Substitutions in a minibinder against a Deinococcus antitoxin

The starting design was a 65-residue minibinder with two helices. Its first helix lay across the target, the antitoxin of a type II RES/Xre toxin-antitoxin system from Deinococcus malanensis, while its second made lighter contact.

Target sequence: MTTAPRPARPPFIPTRTAPPLPGATLLGINAKSIIELSEVLDQGFTVSCAERVIHHLGLPLNAALKIMGVSPTTFHSYRREERLLRPETSRALYELASLAETAEAYFEEDDAAHRWLRTPSASFGGKTPLEYAGVPGGAAYVETLLHRLEHGVYS

Starting binder: MSSKKKYTKKQISVVLDLMFKYIRHIIFDYERKPKKSLKTKKEALENIKETIEDILDFIEEEKKN

This is the structural model for those sequences.
Amino acid sequence: MTTAPRPARPPFIPTRTAPPLPGATLLGINAKSIIELSEVLDQGFTVSCAERVIHHLGLPLNAALKIMGVSPTTFHSYRREERLLRPETSRALYELASLAETAEAYFEEDDAAHRWLRTPSASFGGKTPLEYAGVPGGAAYVETLLHRLEHGVYS
Amino acid sequence: MSSKKKYTKKQISVVLDLMFKYIRHIIFDYERKPKKSLKTKKEALENIKETIEDILDFIEEEKKN
Repeated sequence: MTTAPRPARPPFIPTRTAPPLPGATLLGINAKSIIELSEVLDQGFTVSCAERVIHHLGLPLNAALKIMGVSPTTFHSYRREERLLRPETSRALYELASLAETAEAYFEEDDAAHRWLRTPSASFGGKTPLEYAGVPGGAAYVETLLHRLEHGVYS
Repeated sequence: MSSKKKYTKKQISVVLDLMFKYIRHIIFDYERKPKKSLKTKKEALENIKETIEDILDFIEEEKKN
């Protein structure tokens, strides 16, 4: 009897049940463990969720789709059919959301963070941080570099 | 719907990858003290410990088969 959870308590933003990884808030992930997060990624995200993240970052749709490795035709088909994105596409979306929230926390202002994320840099071979995040291992590299930058560089 | 969680080798790989990302962000939080919420470092480490124990239990069961 007391084992039943409280009903209707799916917070859009986690309420402190477990420490969230960056990206969970933007994607509306309500996972209580690393294992649950892995299951969410395996199930996949909706096209609507992807569009929300893309809009949040100020990316043109086709640029974001290129980073995520999905064609516009496939993306449109998934939207019309209300299909969940494939696991690999959903993981790419998660890495973009994670990078966004990491940068936002670091800059302490969304506009500055998003500008940095969209600005080409020699550190990324002329790519933007978001574009580089689409390269295998790139998201981790961008996050690591972000954490090692001096504060003066962001302005 | 499933009331019982079973780890596959694929799921273990994903979990380990996410755990590595989690540890990296704990390190960053320790050095930078970001304003974005993470639970206390203790709670984060306990979550990781429990996840590791779950993975070890899976490996032990796999050895029996």

Binder Leu18 rested against target Ile34, Leu37, Ser38 and Leu41. Binder Tyr22 continued this largely hydrophobic contact over target Leu21 and Ile34, and hydrogen-bonded to the Pro19 backbone. Binder Lys21 formed salt bridges with target Glu95 and Glu143, and the latter also engaged binder Arg24 and His25. Farther along, binder Phe28 lay against target Glu143 and His147.

All structures and outcomes here were computed, so experiments might show something different. Each variant was made from and compared with the best design so far, called the reference. Substitutions always refer to the binder.

1. K39E with A44G left predicted binding about unchanged, and neither was kept. Binder Ala44 had rested on target Pro19, whereas glycine, lacking the methyl group, only grazed Ala18 and Pro19. Binder residue 39 stayed peripheral. Gains elsewhere, including binder Tyr22 against target Pro22, may have offset the losses.

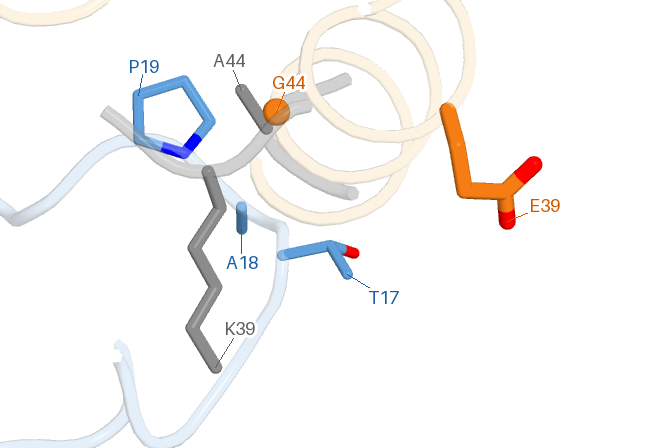
K39E and A44G near target Thr17, Ala18 and Pro19, with the old binder overlaid on the new pose, old side chains in gray, new ones in orange and target residues in blue. Dashes in these pictures mark polar contacts in a single prediction; a bond that most other predictions lack is treated as absent in the text.

2. K39E alone was predicted to be tolerated, and the reference stayed. Binder Lys39 had only brushed target Arg16, and glutamate found no lasting partner, so the charge reversal apparently had little to act on.

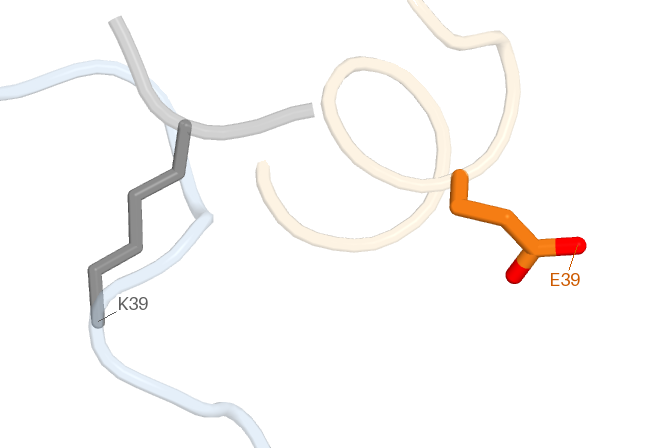
K39E, with the old binder overlaid on the new pose and no target residue near enough to draw.

3. Y7W had a neutral predicted effect and was not retained. Both rings lay against target Ile35, suggesting that tryptophan's extra surface added little in this binder loop.

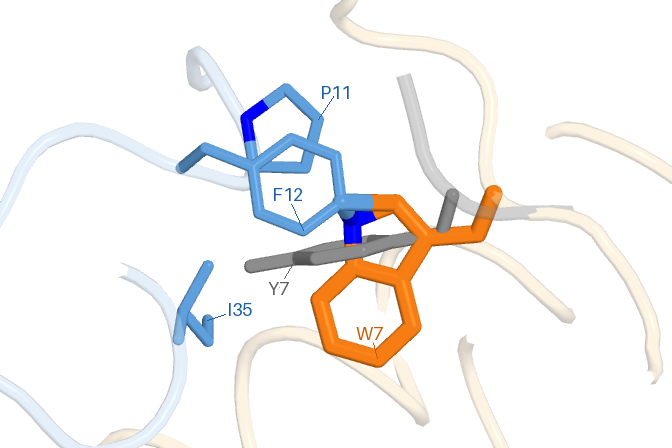
Y7W near target Pro11, Phe12 and Ile35, with the old binder overlaid on the new pose.

4. L18E with R24K was predicted to be severely damaging and was discarded. The binder could no longer be placed reliably. Putting a carboxylate against target Ile34, Leu37 and Leu41 was a likely cause, since burying an unpaired charge is costly. However, binder Arg24 had bridged to target Glu143, and its replacement may also have contributed.

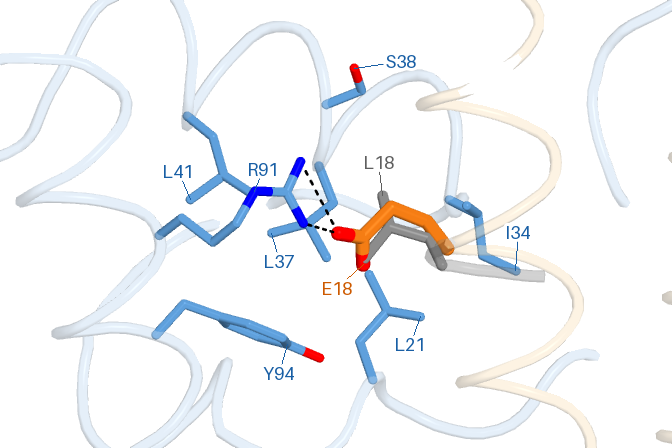
L18E with target Leu21, Ile34, Leu37, Ser38, Leu41, Arg91 and Tyr94.

5. R32H with I48M was expected neither to help nor to hurt, and the reference stood. Binder residue 32 exchanged contact with target Tyr106 for His147, plausibly an even trade between ring surfaces. Binder Met48, like the isoleucine before it, hardly reached target Ile34.

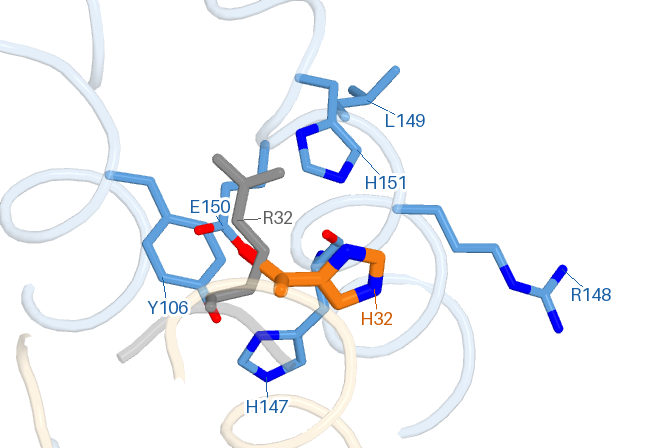
R32H with target Tyr106, His147, Glu150 and His151.

6. D17R improved predicted binding and gave a new reference. Binder Asp17 lost its salt bridge to target Arg91, and arginine made no stable contact in its place. Meanwhile, binder Val14 moved from target Ser38 to Arg91, and binder Phe28 gained target Thr144. The benefit may therefore have been indirect: exposed salt bridges often contribute little, and better packing can outweigh them.

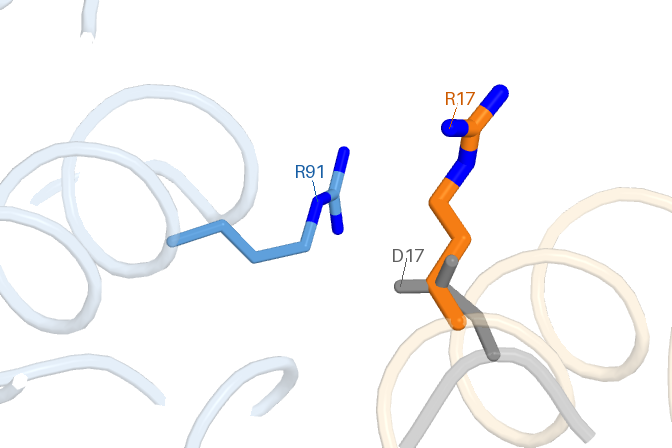
D17R beside target Arg91.

7. S37T with N65Q was predicted to be advantageous, and both were carried forward. Neither new loop residue held the target, although binder Ser37 had grazed target Ala18. The binder shifted, bringing its Tyr22 and Ile26 against target Pro19 and letting its Tyr7 hydrogen-bond to target Glu39, while its Met19 left target Ile34. This repositioning might explain the gain, but neither substitution could be credited separately.

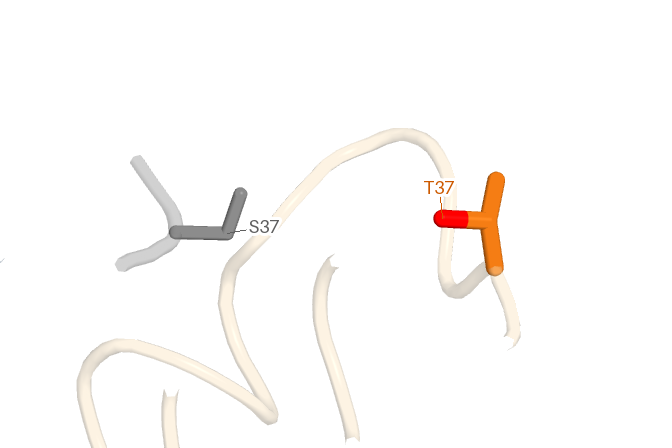
S37T, with the old binder overlaid on the new pose and no target residue within drawing range.

8. With D57T and Q65M, predicted binding was essentially unchanged, and neither was adopted. Neither position had a steady target partner before or after, consistent with the lack of effect.

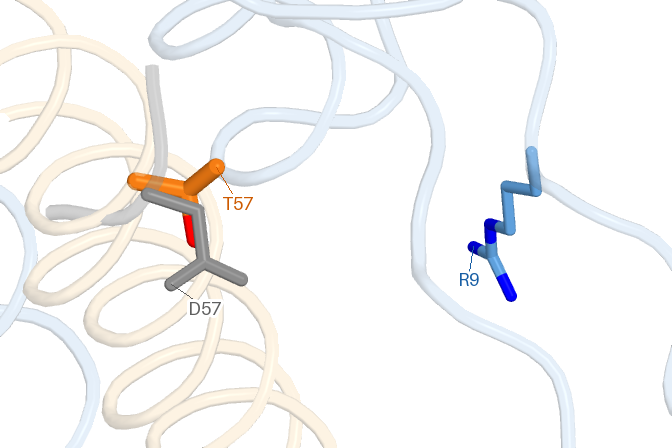
D57T near target Arg9.

9. K39E, tried on the current reference, had a strongly negative predicted effect and was rejected. Binder Glu39 just reached target Arg16, where lysine had lacked a partner. The binder shifted, losing its Tyr7 hydrogen bond and its Ile26 contact with target Pro19, both acquired in variant 7. Since the same substitution had been tolerated earlier, the harm probably depended on the surrounding sequence and pose.

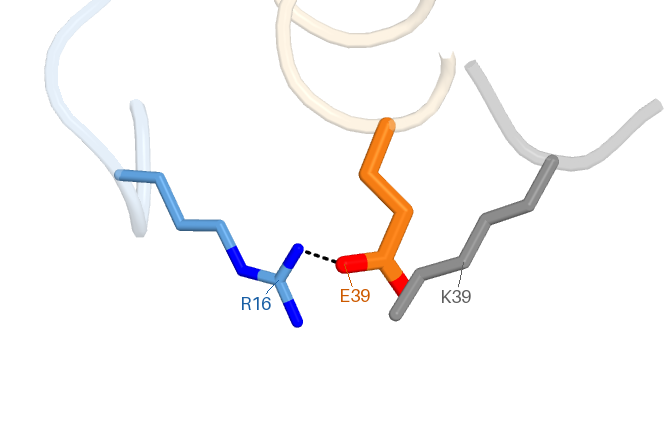
K39E near target Arg16, with the old binder overlaid on the new pose.

10. V14L with R32K was predicted to be tolerated but did not replace the reference. The larger binder Leu14 kept target Arg91 and added Ser38 and Leu41. Binder Lys32 stayed on target Ala105 and Tyr106 but bridged to Glu108 instead of Glu150. With some packing by binder Arg24 and Phe28 also lost, the changes may have cancelled out.

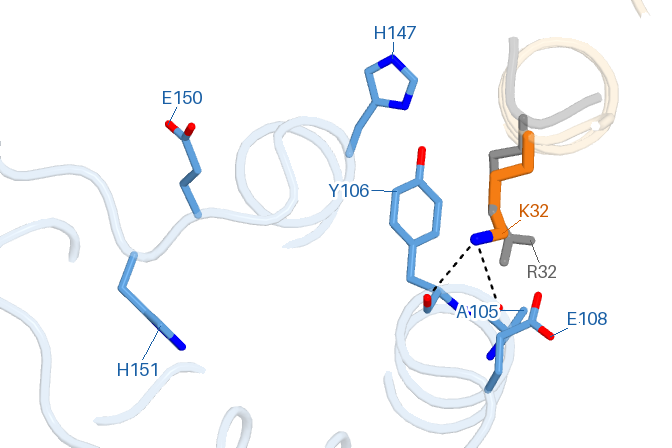
R32K with target Ala105, Tyr106, Glu108, His147, Glu150 and His151.

11. V15E with Y22V sharply reduced predicted binding and was dropped. No reliable bound arrangement emerged. Binder Tyr22 had covered target Pro19, Leu21 and Ile34 and donated a hydrogen bond to the Pro19 backbone, and valine has neither the reach nor the hydroxyl for this. Binder Val15 had only skimmed target Ile34 and Ser38, but a charge beside that hydrophobic patch could have added to the damage.

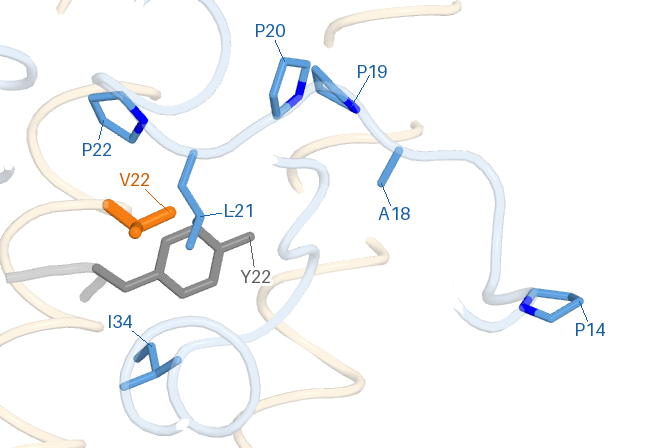
Y22V with target Pro14, Pro19, Leu21, Pro22 and Ile34.

12. D54M with K64F was expected to hurt and was not kept. Binder Asp54 had lightly touched target Ile35, whereas methionine settled on Phe12, and neighboring binder Ile55 lost target Ile34. Binder residue 64 had no steady contact in either form. Disturbed packing or an exposed phenylalanine may have outweighed the new hydrophobic contact.

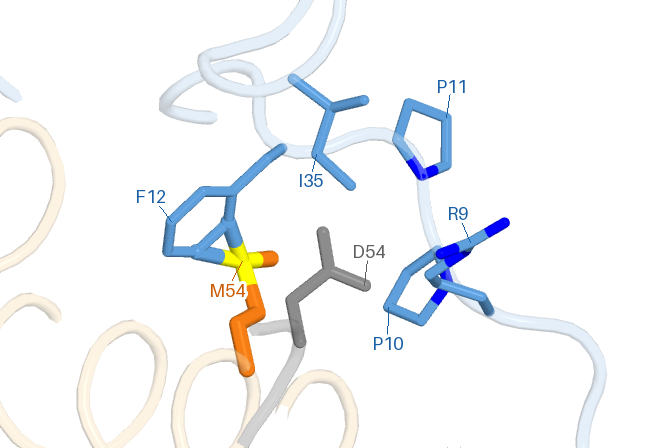
D54M with target Arg9, Pro10, Pro11, Phe12 and Ile35.

13. For H25L with D54N, the predicted effect was negative, so the reference remained. Binder Leu25 still met target Pro22 but lacked histidine's capacity for hydrogen bonding. Binder Asn54 lost the faint contact with target Ile35, and binder Phe28 left target Thr144. Both variants lacking Asp54 had fared worse, hinting that its charge mattered, though each carried another substitution.

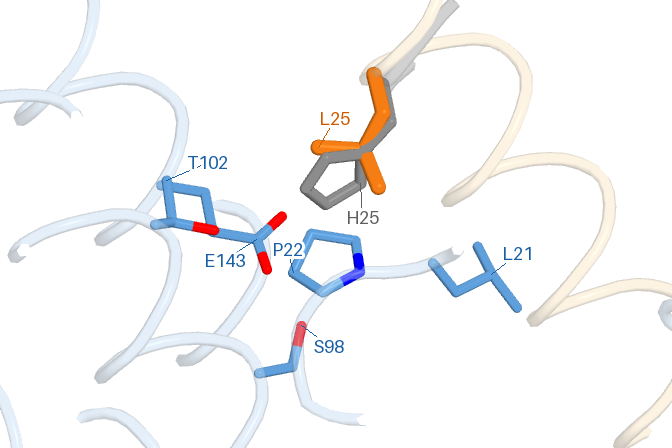
H25L with target Leu21, Pro22, Ser98, Thr102 and Glu143.

14. R24E with F28L was predicted to be highly damaging and was set aside. The salt bridge from binder Arg24 to target Glu143 gave way to neighboring negative charges. The binder shifted, and its Leu28 met target Tyr106 instead of Thr144 and His147. Repulsion and the loss of the aromatic ring were both plausible causes.

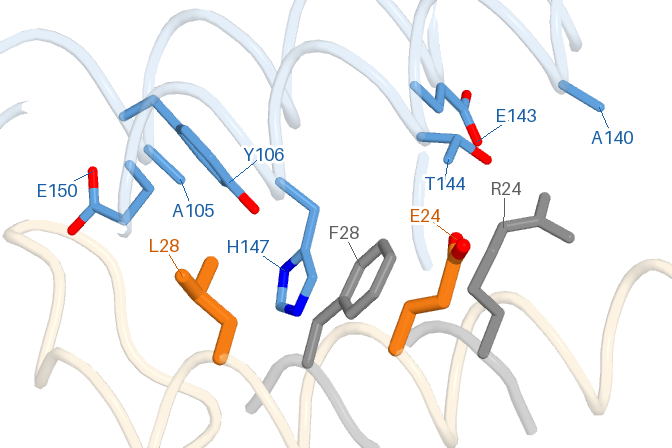
F28L and R24E with target Tyr106, Ala140, Glu143, Thr144 and His147.

15. K39E with E62Q greatly improved predicted binding, and this variant became the reference. Neither position held the target before or after. Elsewhere, binder Lys21, Tyr22 and Glu43 gained packing against target Pro22, Pro14 and Thr17, respectively. Only E62Q distinguished this variant from variant 9, so it mattered alongside binder Glu39, but it was never tried alone. Direct contacts did not explain the reversal.

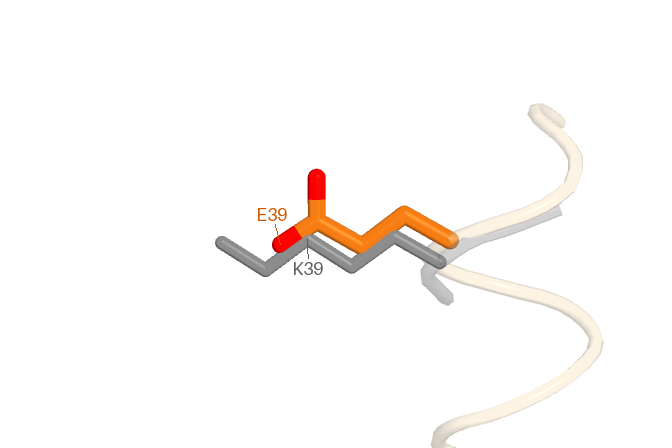
K39E, with no target residue close enough to show.

16. D57N reduced predicted binding and was not adopted. In this reference, binder Asp57 formed a salt bridge with target Arg9, which the similarly sized but neutral asparagine lost. Binder Glu50 also let go of target Arg9 and Phe12. The charge probably helped secure the target's N-terminal loop, and D57T may have been tolerated earlier because that bridge had not yet formed.

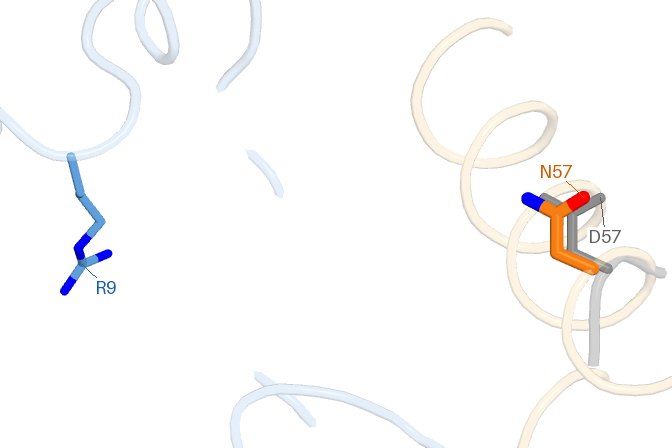
D57N beside target Arg9.

17. K21F with E50L was expected to hurt greatly and was rejected. Binder Lys21 had bridged target Glu95 and Glu143, hydrogen-bonded to Ser98, and rested against Pro22 and Tyr94. Phenylalanine, unable to satisfy those polar groups, merely grazed target Ala139 and Glu143. Binder Leu50 also lost glutamate's contacts with target Arg9 and Phe12, so either substitution could have contributed.

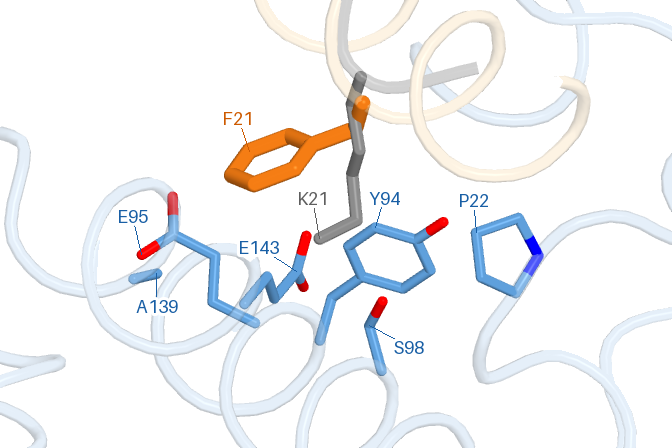
K21F with target Pro22, Tyr94, Glu95, Ser98, Ala139 and Glu143.

18. K10D with E43A left predicted binding much the same, and the reference was retained. Binder Asp10 removed a positive charge near target Arg91, while binder Ala43 gave up a hydrogen bond and packing with target Thr17. Relief of repulsion, together with a new hydrogen bond from binder Asn47 to that threonine's backbone, may have balanced the loss.

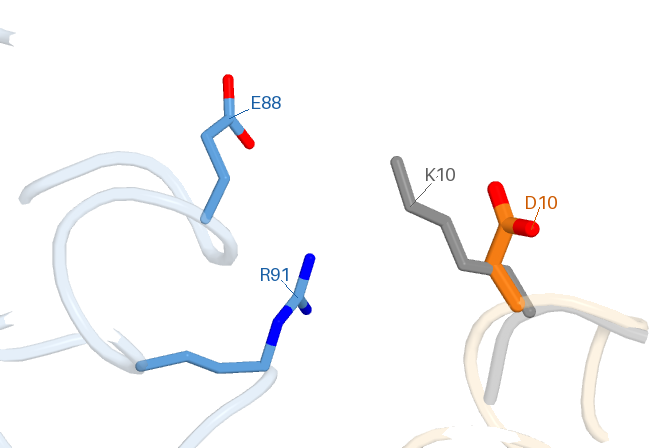
K10D near target Glu88 and Arg91.

The best design overall was variant 15, carrying D17R, S37T, K39E, E62Q and N65Q. Its predicted binding was greatly improved over the start, and its interface was modelled with confidence.

Final binder: MSSKKKYTKKQISVVLRLMFKYIRHIIFDYERKPKKTLETKKEALENIKETIEDILDFIEEQKKQ

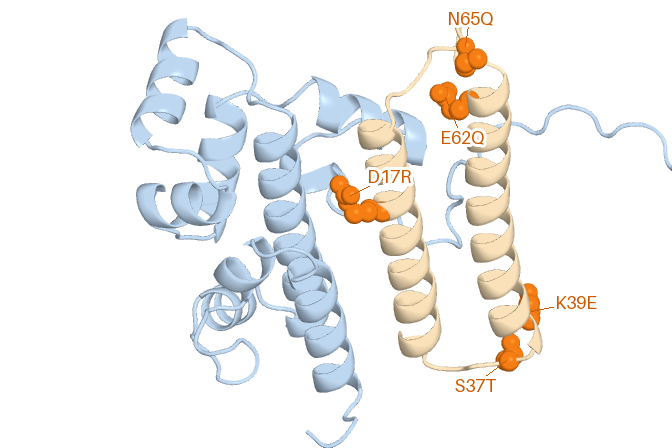
The final complex, with the target in pale blue, the binder in pale orange and side chains that differ from the start as orange spheres.

Against this target, the predictions favored preserving the core of the binder's first helix. That meant a hydrophobic Leu18 for the target patch of Ile34, Leu37 and Leu41, and an aromatic, hydrogen-bonding Tyr22 for the target loop around Pro19. It also meant positive binder residues at 21 and 24 near target Glu143, supported by binder His25 and by Phe28 against target Thr144 and His147. These preferences were inferred from contacts and paired substitutions. On the second helix, the predictions favored acidic residues facing the target's Arg9 to Phe12 stretch, most clearly binder Asp57 and more tentatively Glu50 and Asp54.

The predictions argued against placing negative charge at the hydrophobic patch or beside target Glu143, shrinking the central aromatic residues, or replacing engaged polar side chains with hydrophobic ones. Binder positions 7, 14 and 32 accepted the replacements tried. The predicted gains came from substitutions with little direct target contact, which seemed to adjust how the binder sat and, as K39E showed, could depend strongly on the rest of the sequence.